Designing an antibody Fv against a DUF1292 domain protein

An acidic protein surface poses a chemical problem: its carboxylates are well solvated, and a binder that covers them must replace the water they lose. This site, on a DUF1292 domain-containing protein from Enterococcaceae, combined such groups with exposed hydrophobic side chains and a few lysines. Nothing was measured in the lab; every structure and every effect described here came from computational prediction.

Target sequence: MEETIFFNRGNALTSTVDQEELMKKVQIEKDKRGLDNKLVVVQDNSGEYLLFDFSDADSENDQATEFQVKQVIKNEESSE

Starting Fv: VH: EVQLQQSGPVLVKPGASVKISCKASGYDFLLYMMHWVRQSNGKSLEWIGRIGPGSGQTSYKHNFKDKASLTVDKSSSTAYMELHSLTSEDSAVYYCARELFNYWGQGTTLTVSS VL: QAVVTQESALTTSPGETVTLTCRSSTGAVTTSNHANWVQEKPDHLFTGLIAGTSSRVPGVPARFSGSLIGDKAALTITGAQTEDEAIYFCALSINNQQVFGGGTKLTVL

Modelled complex:
Amino acid sequence: MEETIFFNRGNALTSTVDQEELMKKVQIEKDKRGLDNKLVVVQDNSGEYLLFDFSDADSENDQATEFQVKQVIKNEESSE
Amino acid sequence: EVQLQQSGPVLVKPGASVKISCKASGYDFLLYMMHWVRQSNGKSLEWIGRIGPGSGQTSYKHNFKDKASLTVDKSSSTAYMELHSLTSEDSAVYYCARELFNYWGQGTTLTVSS
Amino acid sequence: QAVVTQESALTTSPGETVTLTCRSSTGAVTTSNHANWVQEKPDHLFTGLIAGTSSRVPGVPARFSGSLIGDKAALTITGAQTEDEAIYFCALSINNQQVFGGGTKLTVL
Repeated sequence: MEETIFFNRGNALTSTVDQEELMKKVQIEKDKRGLDNKLVVVQDNSGEYLLFDFSDADSENDQATEFQVKQVIKNEESSE
Repeated sequence: EVQLQQSGPVLVKPGASVKISCKASGYDFLLYMMHWVRQSNGKSLEWIGRIGPGSGQTSYKHNFKDKASLTVDKSSSTAYMELHSLTSEDSAVYYCARELFNYWGQGTTLTVSS
Repeated sequence: QAVVTQESALTTSPGETVTLTCRSSTGAVTTSNHANWVQEKPDHLFTGLIAGTSSRVPGVPARFSGSLIGDKAALTITGAQTEDEAIYFCALSINNQQVFGGGTKLTVL
């Protein structure tokens, strides 16, 4: 079982049902944000992928709904 | 494996301050809020507050706003709670718990005794 | 001041289905209250069971399920086992704060 996390869906940076399309958009967002960017790919119960900033996680927010964590994206992976 | 490791038991006199640590491992520390909870008399749980580790933003239960101060050290993945102006009524077991209360520290027993 | 209310104690037998409930003084419990269920066993061993109404925490046995029943959050144990004897707390998000219930002592005889 993947871990559950709560986000307000309205804060999503992007969403799509196509995982390959999502990852392209992830790279675009990393390029925009630079070094201090912490992003997470999640999936809802319908199979849609969404991209969030870590800072948007908040289980105490009444507008937040649950997602499954798929992949954590960190800026430090790029040096090769 | 998610682990939350708390600092050891503390015995202090009334009026003292104490700082309790909670070292997180096994997950992305910045992704999940950290809650602090106390248990008095072996049954009741009181939510003290929470901190977002990325932003440092805090929220406290009203009666704990002047009692507790929450901080984090991102580089060591450690959350801290400082308790001020302790009285015997603050004697309890104190816990850190990750967002959704799915993972808990082992507890830190605080005894305030004159 | 929001109050979250749970049964003080329940008794069941191995193999029985038992349901614990969690009520809010502020109104009906909905998914916006993000009900979390936590088990306490001896020596202050706290384990999360259910996150955000119905999502089982990884590693929690399938006999534990969470739901909303009427105006309350509910934890159902389908086929209780003797090791399920414990205290069960619910926590609700109310006005952007967490409120714990008083806990239910479950006895399995």

Binder residues carry H: for the heavy chain or L: for the light chain, and unprefixed residues belong to the target. Numbering is sequential along each chain and follows no antibody scheme.

In the starting model, the first heavy-chain loop, CDR-H1, covered Ile5, Val40, Phe54 and Val72. Residues from both chains met the acidic stretch from Asp58 to Asp62, while CDR-H3 and CDR-L2 reached the target's N-terminal segment. Each design was built on the running best and compared with it.

1. H:Gly54 to Ala was paired with L:Ser93 to Asn. The glycine, in CDR-H2, had no steady contact, and the serine, in CDR-L3, hydrogen-bonded to the Glu60 backbone. The design was predicted to bind better and became the running best. H:Ala54 grazed Phe54 and Ser55, and L:Asn93 hydrogen-bonded to Asp62. Nearby, L:Asn96 gained contact with Asn61, H:Arg50 lost its salt bridge to Glu60, and H:Met33 and H:Glu99 now lay against Glu60. Either the added methyl group or the longer polar side chain could have helped.

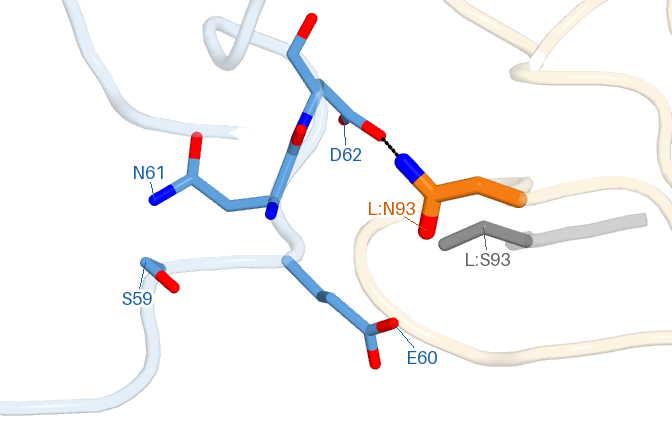
L:Ser93 to Asn beside target residues Ser59 to Asp62, with the old side chain gray, the new one orange and the target blue. Each close-up shows one of several predicted models, with close polar atoms joined by dashes; the text counts only contacts that most of the models share.

2. H:Ala54 to Gly came with H:Glu99 to Leu. The alanine had lightly touched Phe54 and Ser55, while the CDR-H3 glutamate sat against the like-charged Glu60. Predicted affinity was lower, and both mutations were dropped. The model could not place this Fv with confidence. Leucine removed a repulsive charge but may have suited the polar surroundings poorly, and the lost methyl group may also have mattered.

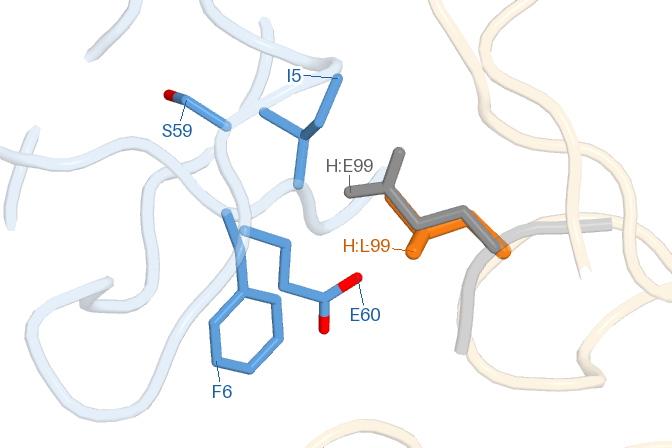
H:Glu99 to Leu, with Ile5, Phe6, Ser59 and Glu60.

3. H:Arg50 to His was combined with L:His34 to Phe. The CDR-H2 arginine only brushed Glu60, whereas the CDR-L1 histidine packed against Phe6 and Ala64 and hydrogen-bonded to the Ala64 backbone. This design scored far below the running best and was set aside. No reliable pose emerged. Phenylalanine cannot make that hydrogen bond, and histidine is usually neutral where arginine is positive, so either mutation could have been costly.

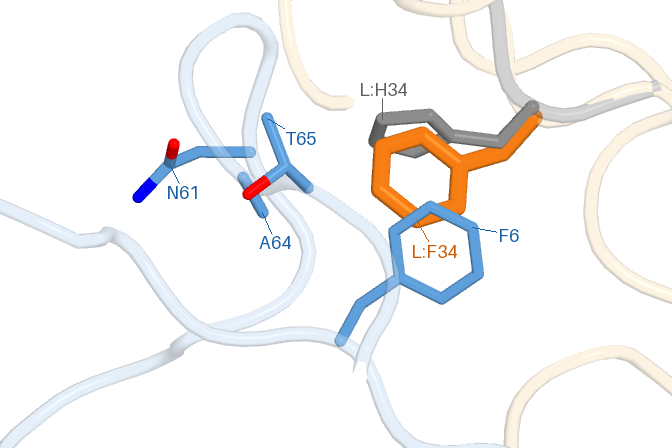
L:His34 to Phe, laid onto the earlier design's pose, near Phe6, Asn61, Ala64 and Thr65.

4. H:Gln57 to Lys changed a CDR-H2 residue that made only glancing contact with Ala57 and Asp58. The mutation was predicted to impair binding severely, so the running best stood. The complex had no trustworthy arrangement. A lysine near an aspartate looks attractive on paper, and the contacts did not explain the loss.

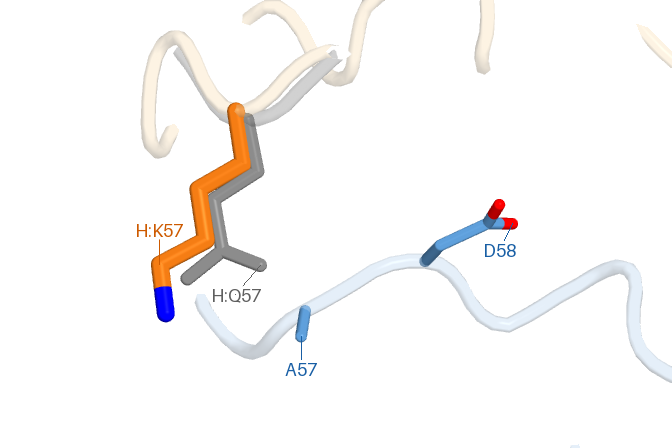
H:Gln57 to Lys, placed on the earlier design's pose, beside Ala57 and Asp58.

5. H:Gln57 to Lys appeared again, now with H:Glu99 to Ser. The glutamine had skimmed Ala57 and Asp58, and the glutamate had pressed against Glu60. Together the mutations were predicted to stabilize the complex, and both were carried forward. H:Lys57 had no steady partner, while H:Ser99 hydrogen-bonded to Ser59. Because this design differed from design 4 only at H:99, the serine accounted for the recovery. It probably relieved charge repulsion while keeping a polar group, which leucine had not offered.

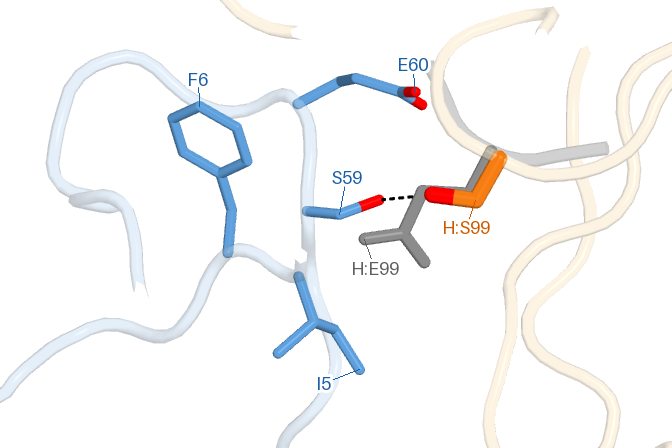
H:Glu99 to Ser, with Ile5, Phe6, Ser59 and Glu60.

6. H:Ser55 to Asn was tested with L:Ser55 to Ile. The heavy-chain serine barely reached the target's Ser55; the light-chain serine, in CDR-L2, lay against Thr4 and hydrogen-bonded to Glu66. The pair was predicted to bind worse and was not kept. H:Asn55 packed against Ser55 and bonded to its backbone, while L:Ile55 touched Thr4 and Glu66 without a hydrogen bond. Replacing a carboxylate's hydroxyl partner with hydrocarbon was a plausible cost, although the asparagine may have contributed.

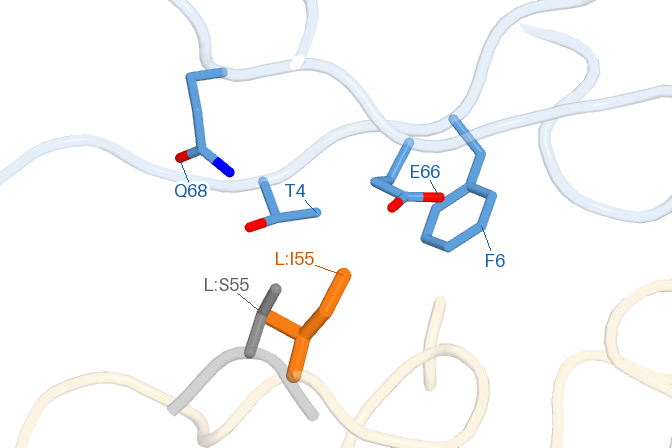
L:Ser55 to Ile among Thr4, Phe6, Glu66 and Gln68.

7. H:Ala54 to Pro altered a residue that by now rested against Phe54 and Ser55. Predicted affinity was much lower, and alanine stayed. The model found no convincing pose. Proline restricts the backbone and removes its amide hydrogen, so it may have distorted the CDR-H2 turn facing this target helix.

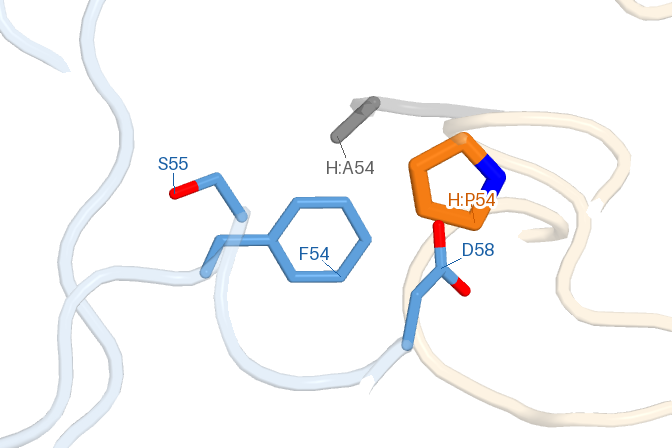
H:Ala54 to Pro, near Phe54, Ser55 and Asp58.

8. H:Arg50 to Leu replaced a side chain with only marginal contact to Glu60. The mutation was predicted to destabilize the complex greatly and was discarded. Again the placement was uncertain. Both this design and design 3 had removed the arginine, suggesting that its positive charge beside the acidic loop, or its support of the Fv's own structure, mattered more than its light contact implied.

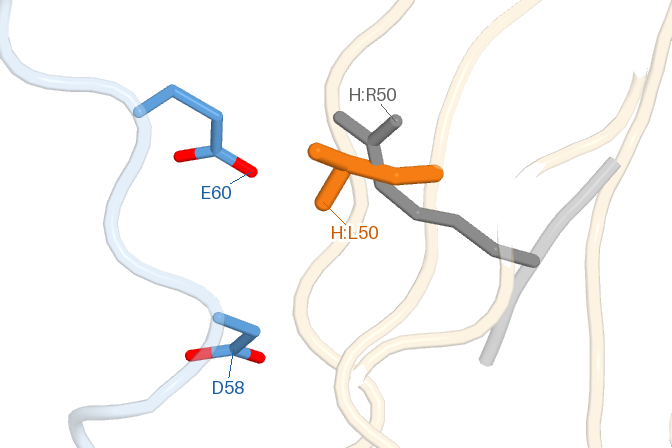
H:Arg50 to Leu, facing Asp58 and Glu60.

9. H:Asp28 to Glu lengthened a CDR-H1 side chain that touched Val72 and formed a salt bridge with Lys74. The design scored above the running best and replaced it. H:Glu28 kept both interactions and also packed against Phe54. The extra methylene probably let it cover more hydrophobic surface while its carboxylate still reached the lysine.

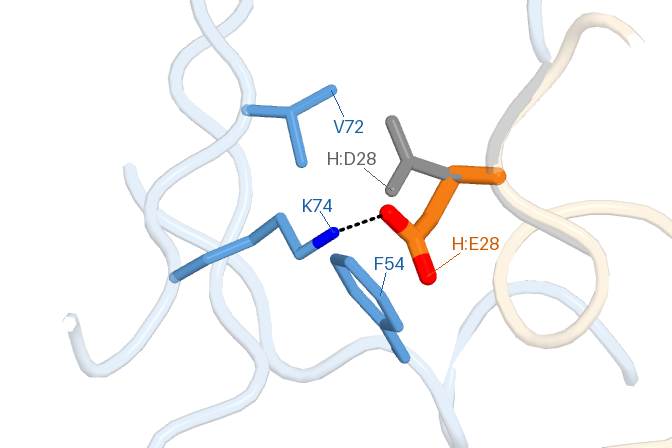
H:Asp28 to Glu, with Phe54, Val72 and Lys74.

10. H:Leu31 to Trp accompanied L:Asn96 to His. The CDR-H1 leucine nestled among Ile5, Val40 and Phe54, and the CDR-L3 asparagine hydrogen-bonded to the Asp62 backbone. The design was predicted to bind far worse, leaving the running best unchanged. It yielded no dependable model of the complex. Tryptophan may have been too bulky for the space leucine filled, or histidine may have broken the backbone bond; the pairing left the cause open.

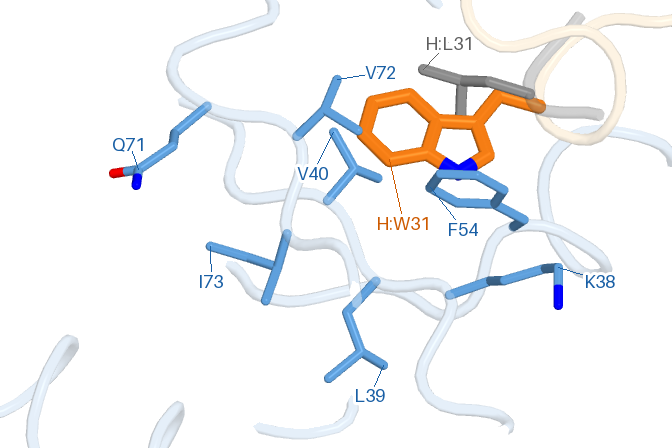
H:Leu31 to Trp, overlaid on the earlier design's pose, near Lys38, Val40, Phe54 and Val72.

11. H:Ser55 to Gln was joined by L:Asn93 to His. The serine had just brushed Ser55, and the asparagine hydrogen-bonded to Asp62. These mutations were predicted to impair binding, and neither was retained. H:Gln55 packed against Ser55 and bonded to Asp58 through its own backbone, but L:His93 only grazed Asn61 and Asp62. H:Ala54 also lost its packing on Phe54, as did L:His34 on Ala64. The missing Asp62 bond and looser packing probably outweighed the additions.

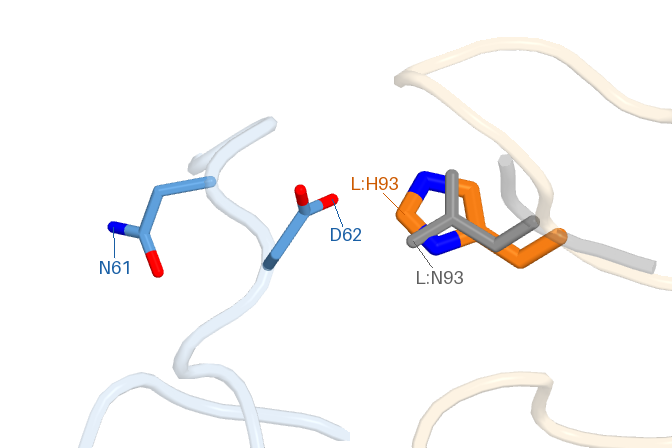
L:Asn93 to His, beside Asn61 and Asp62.

12. H:Ser55 to Lys was made alone, replacing the serine's faint contact with Ser55. Predicted affinity was lower, so serine remained. H:Lys55 packed against Ser55 and hydrogen-bonded to it, but formed no salt bridge with nearby Asp58. All three larger residues tried here added contacts in designs that fared worse, though only lysine was tested alone. The cost of ordering and desolvating a longer side chain may have exceeded the return.

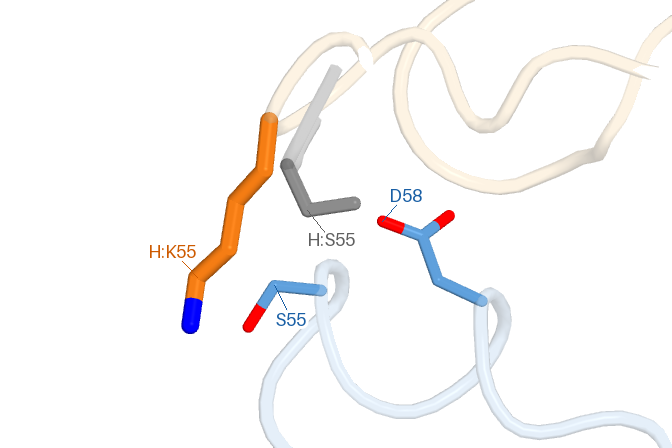
H:Ser55 to Lys, near Ser55 and Asp58.

13. H:Gly52 to Ser was coupled with L:Asn93 to Ser. The CDR-H2 glycine had no consistent target contact, while the asparagine bonded to Asp62. The design scored below the running best and went no further. H:Ser52 found no steady partner either, and L:Ser93 returned to its original bond with the Glu60 backbone. Together with designs 1 and 11, this suggested a preference for asparagine reaching Asp62, although a second mutation was present each time.

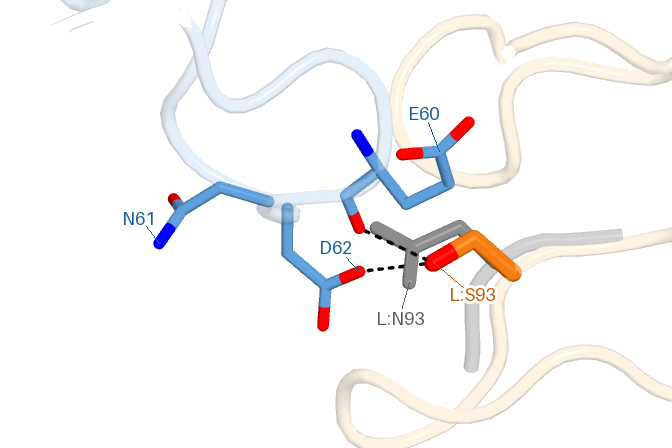
L:Asn93 to Ser, with Glu60, Asn61 and Asp62.

14. H:Leu30 to Glu was paired with L:Asn96 to Asp. The CDR-H1 leucine lay against Lys38 and Phe54, and the asparagine bonded to the Asp62 backbone. The combination was predicted to destabilize the complex and was dropped. H:Glu30 kept both contacts and added a salt bridge to Lys38, while L:Asp96 put a negative charge beside Asp62 and lost the hydrogen bond. That repulsion, or a more polar neighbor for Phe54, may have outweighed the new ion pair.

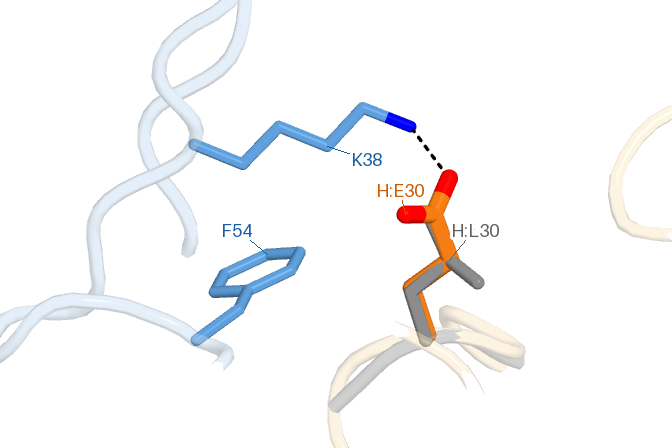
H:Leu30 to Glu, against Lys38 and Phe54.

15. H:Met33 to Pro came with H:Leu100 to Pro. The CDR-H1 methionine packed against Asp58, and the CDR-H3 leucine against Thr4 and Phe6. The pair was predicted to improve binding and became the running best. H:Pro33 touched Ala57, and H:Pro100 retained the Phe6 contact. H:Tyr103 regained a hydrogen bond to Glu3, and the L:Asn96 backbone gained one to Asp62. The prolines may have stiffened their loops in useful shapes or allowed closer seating, but neither was tested alone.

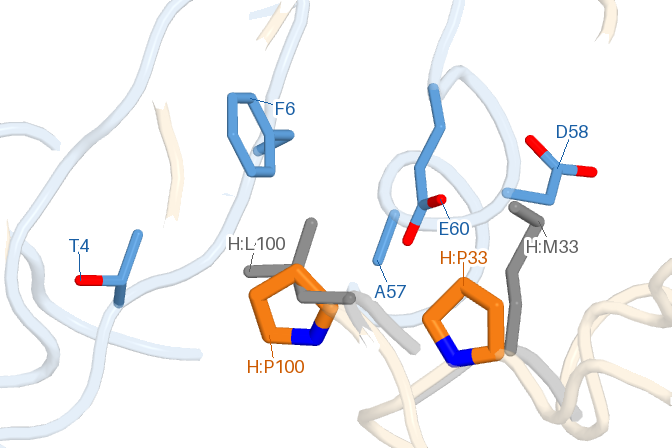
H:Met33 to Pro and H:Leu100 to Pro, with Thr4, Phe6, Ala57, Asp58 and Glu60.

Design 15 was the best overall, with a confidently modelled interface and a predicted affinity far higher than that of the starting Fv. It carried H:Glu28, H:Pro33, H:Ala54, H:Lys57, H:Ser99, H:Pro100 and L:Asn93.

Final Fv: VH: EVQLQQSGPVLVKPGASVKISCKASGYEFLLYPMHWVRQSNGKSLEWIGRIGPASGKTSYKHNFKDKASLTVDKSSSTAYMELHSLTSEDSAVYYCARSPFNYWGQGTTLTVSS VL: QAVVTQESALTTSPGETVTLTCRSSTGAVTTSNHANWVQEKPDHLFTGLIAGTSSRVPGVPARFSGSLIGDKAALTITGAQTEDEAIYFCALNINNQQVFGGGTKLTVL

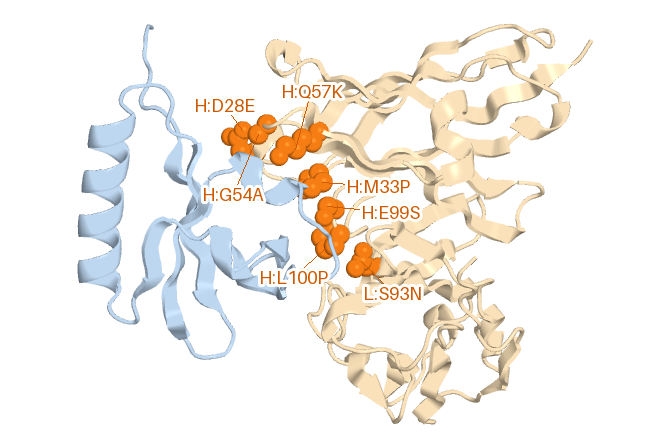
The final complex, with the target pale blue, the binder pale orange and side chains that differ from the start shown as orange spheres.

Against this target, the predictions favored moderate-sized side chains over the hydrophobic patch of Ile5, Val40 and Phe54: leucines at H:30 and H:31, alanine at H:54, and glutamate at H:28 reaching past Phe54 and Val72 to Lys74. Phe6 was covered by H:Pro100 and L:His34, the latter also bonding to the Ala64 backbone, and H:Pro33 rested on Ala57.

The acidic residues were best served mostly by neutral hydrogen-bonding groups. In the final model, H:Ser99 and H:His35 met Glu60, L:Asn93 and L:Asn96 met Asp62, H:Ser55 met Asp58, and L:Ser55 met Glu66. Glu3 was held by H:Tyr32, H:Tyr103 and a salt bridge from H:Arg98. Arginine at H:50 was worth keeping despite its modest contact.

The predictions argued against carboxylates facing the acidic loop, proline at H:54 and lysine at H:55 and, less certainly because the mutations came in pairs, against extra bulk at H:31 or hydrophobic replacements for hydrogen-bonding residues. Adding positive charge was no dependable remedy for this acidic surface: lysine at H:57 was tolerated only once serine had replaced the glutamate at H:99.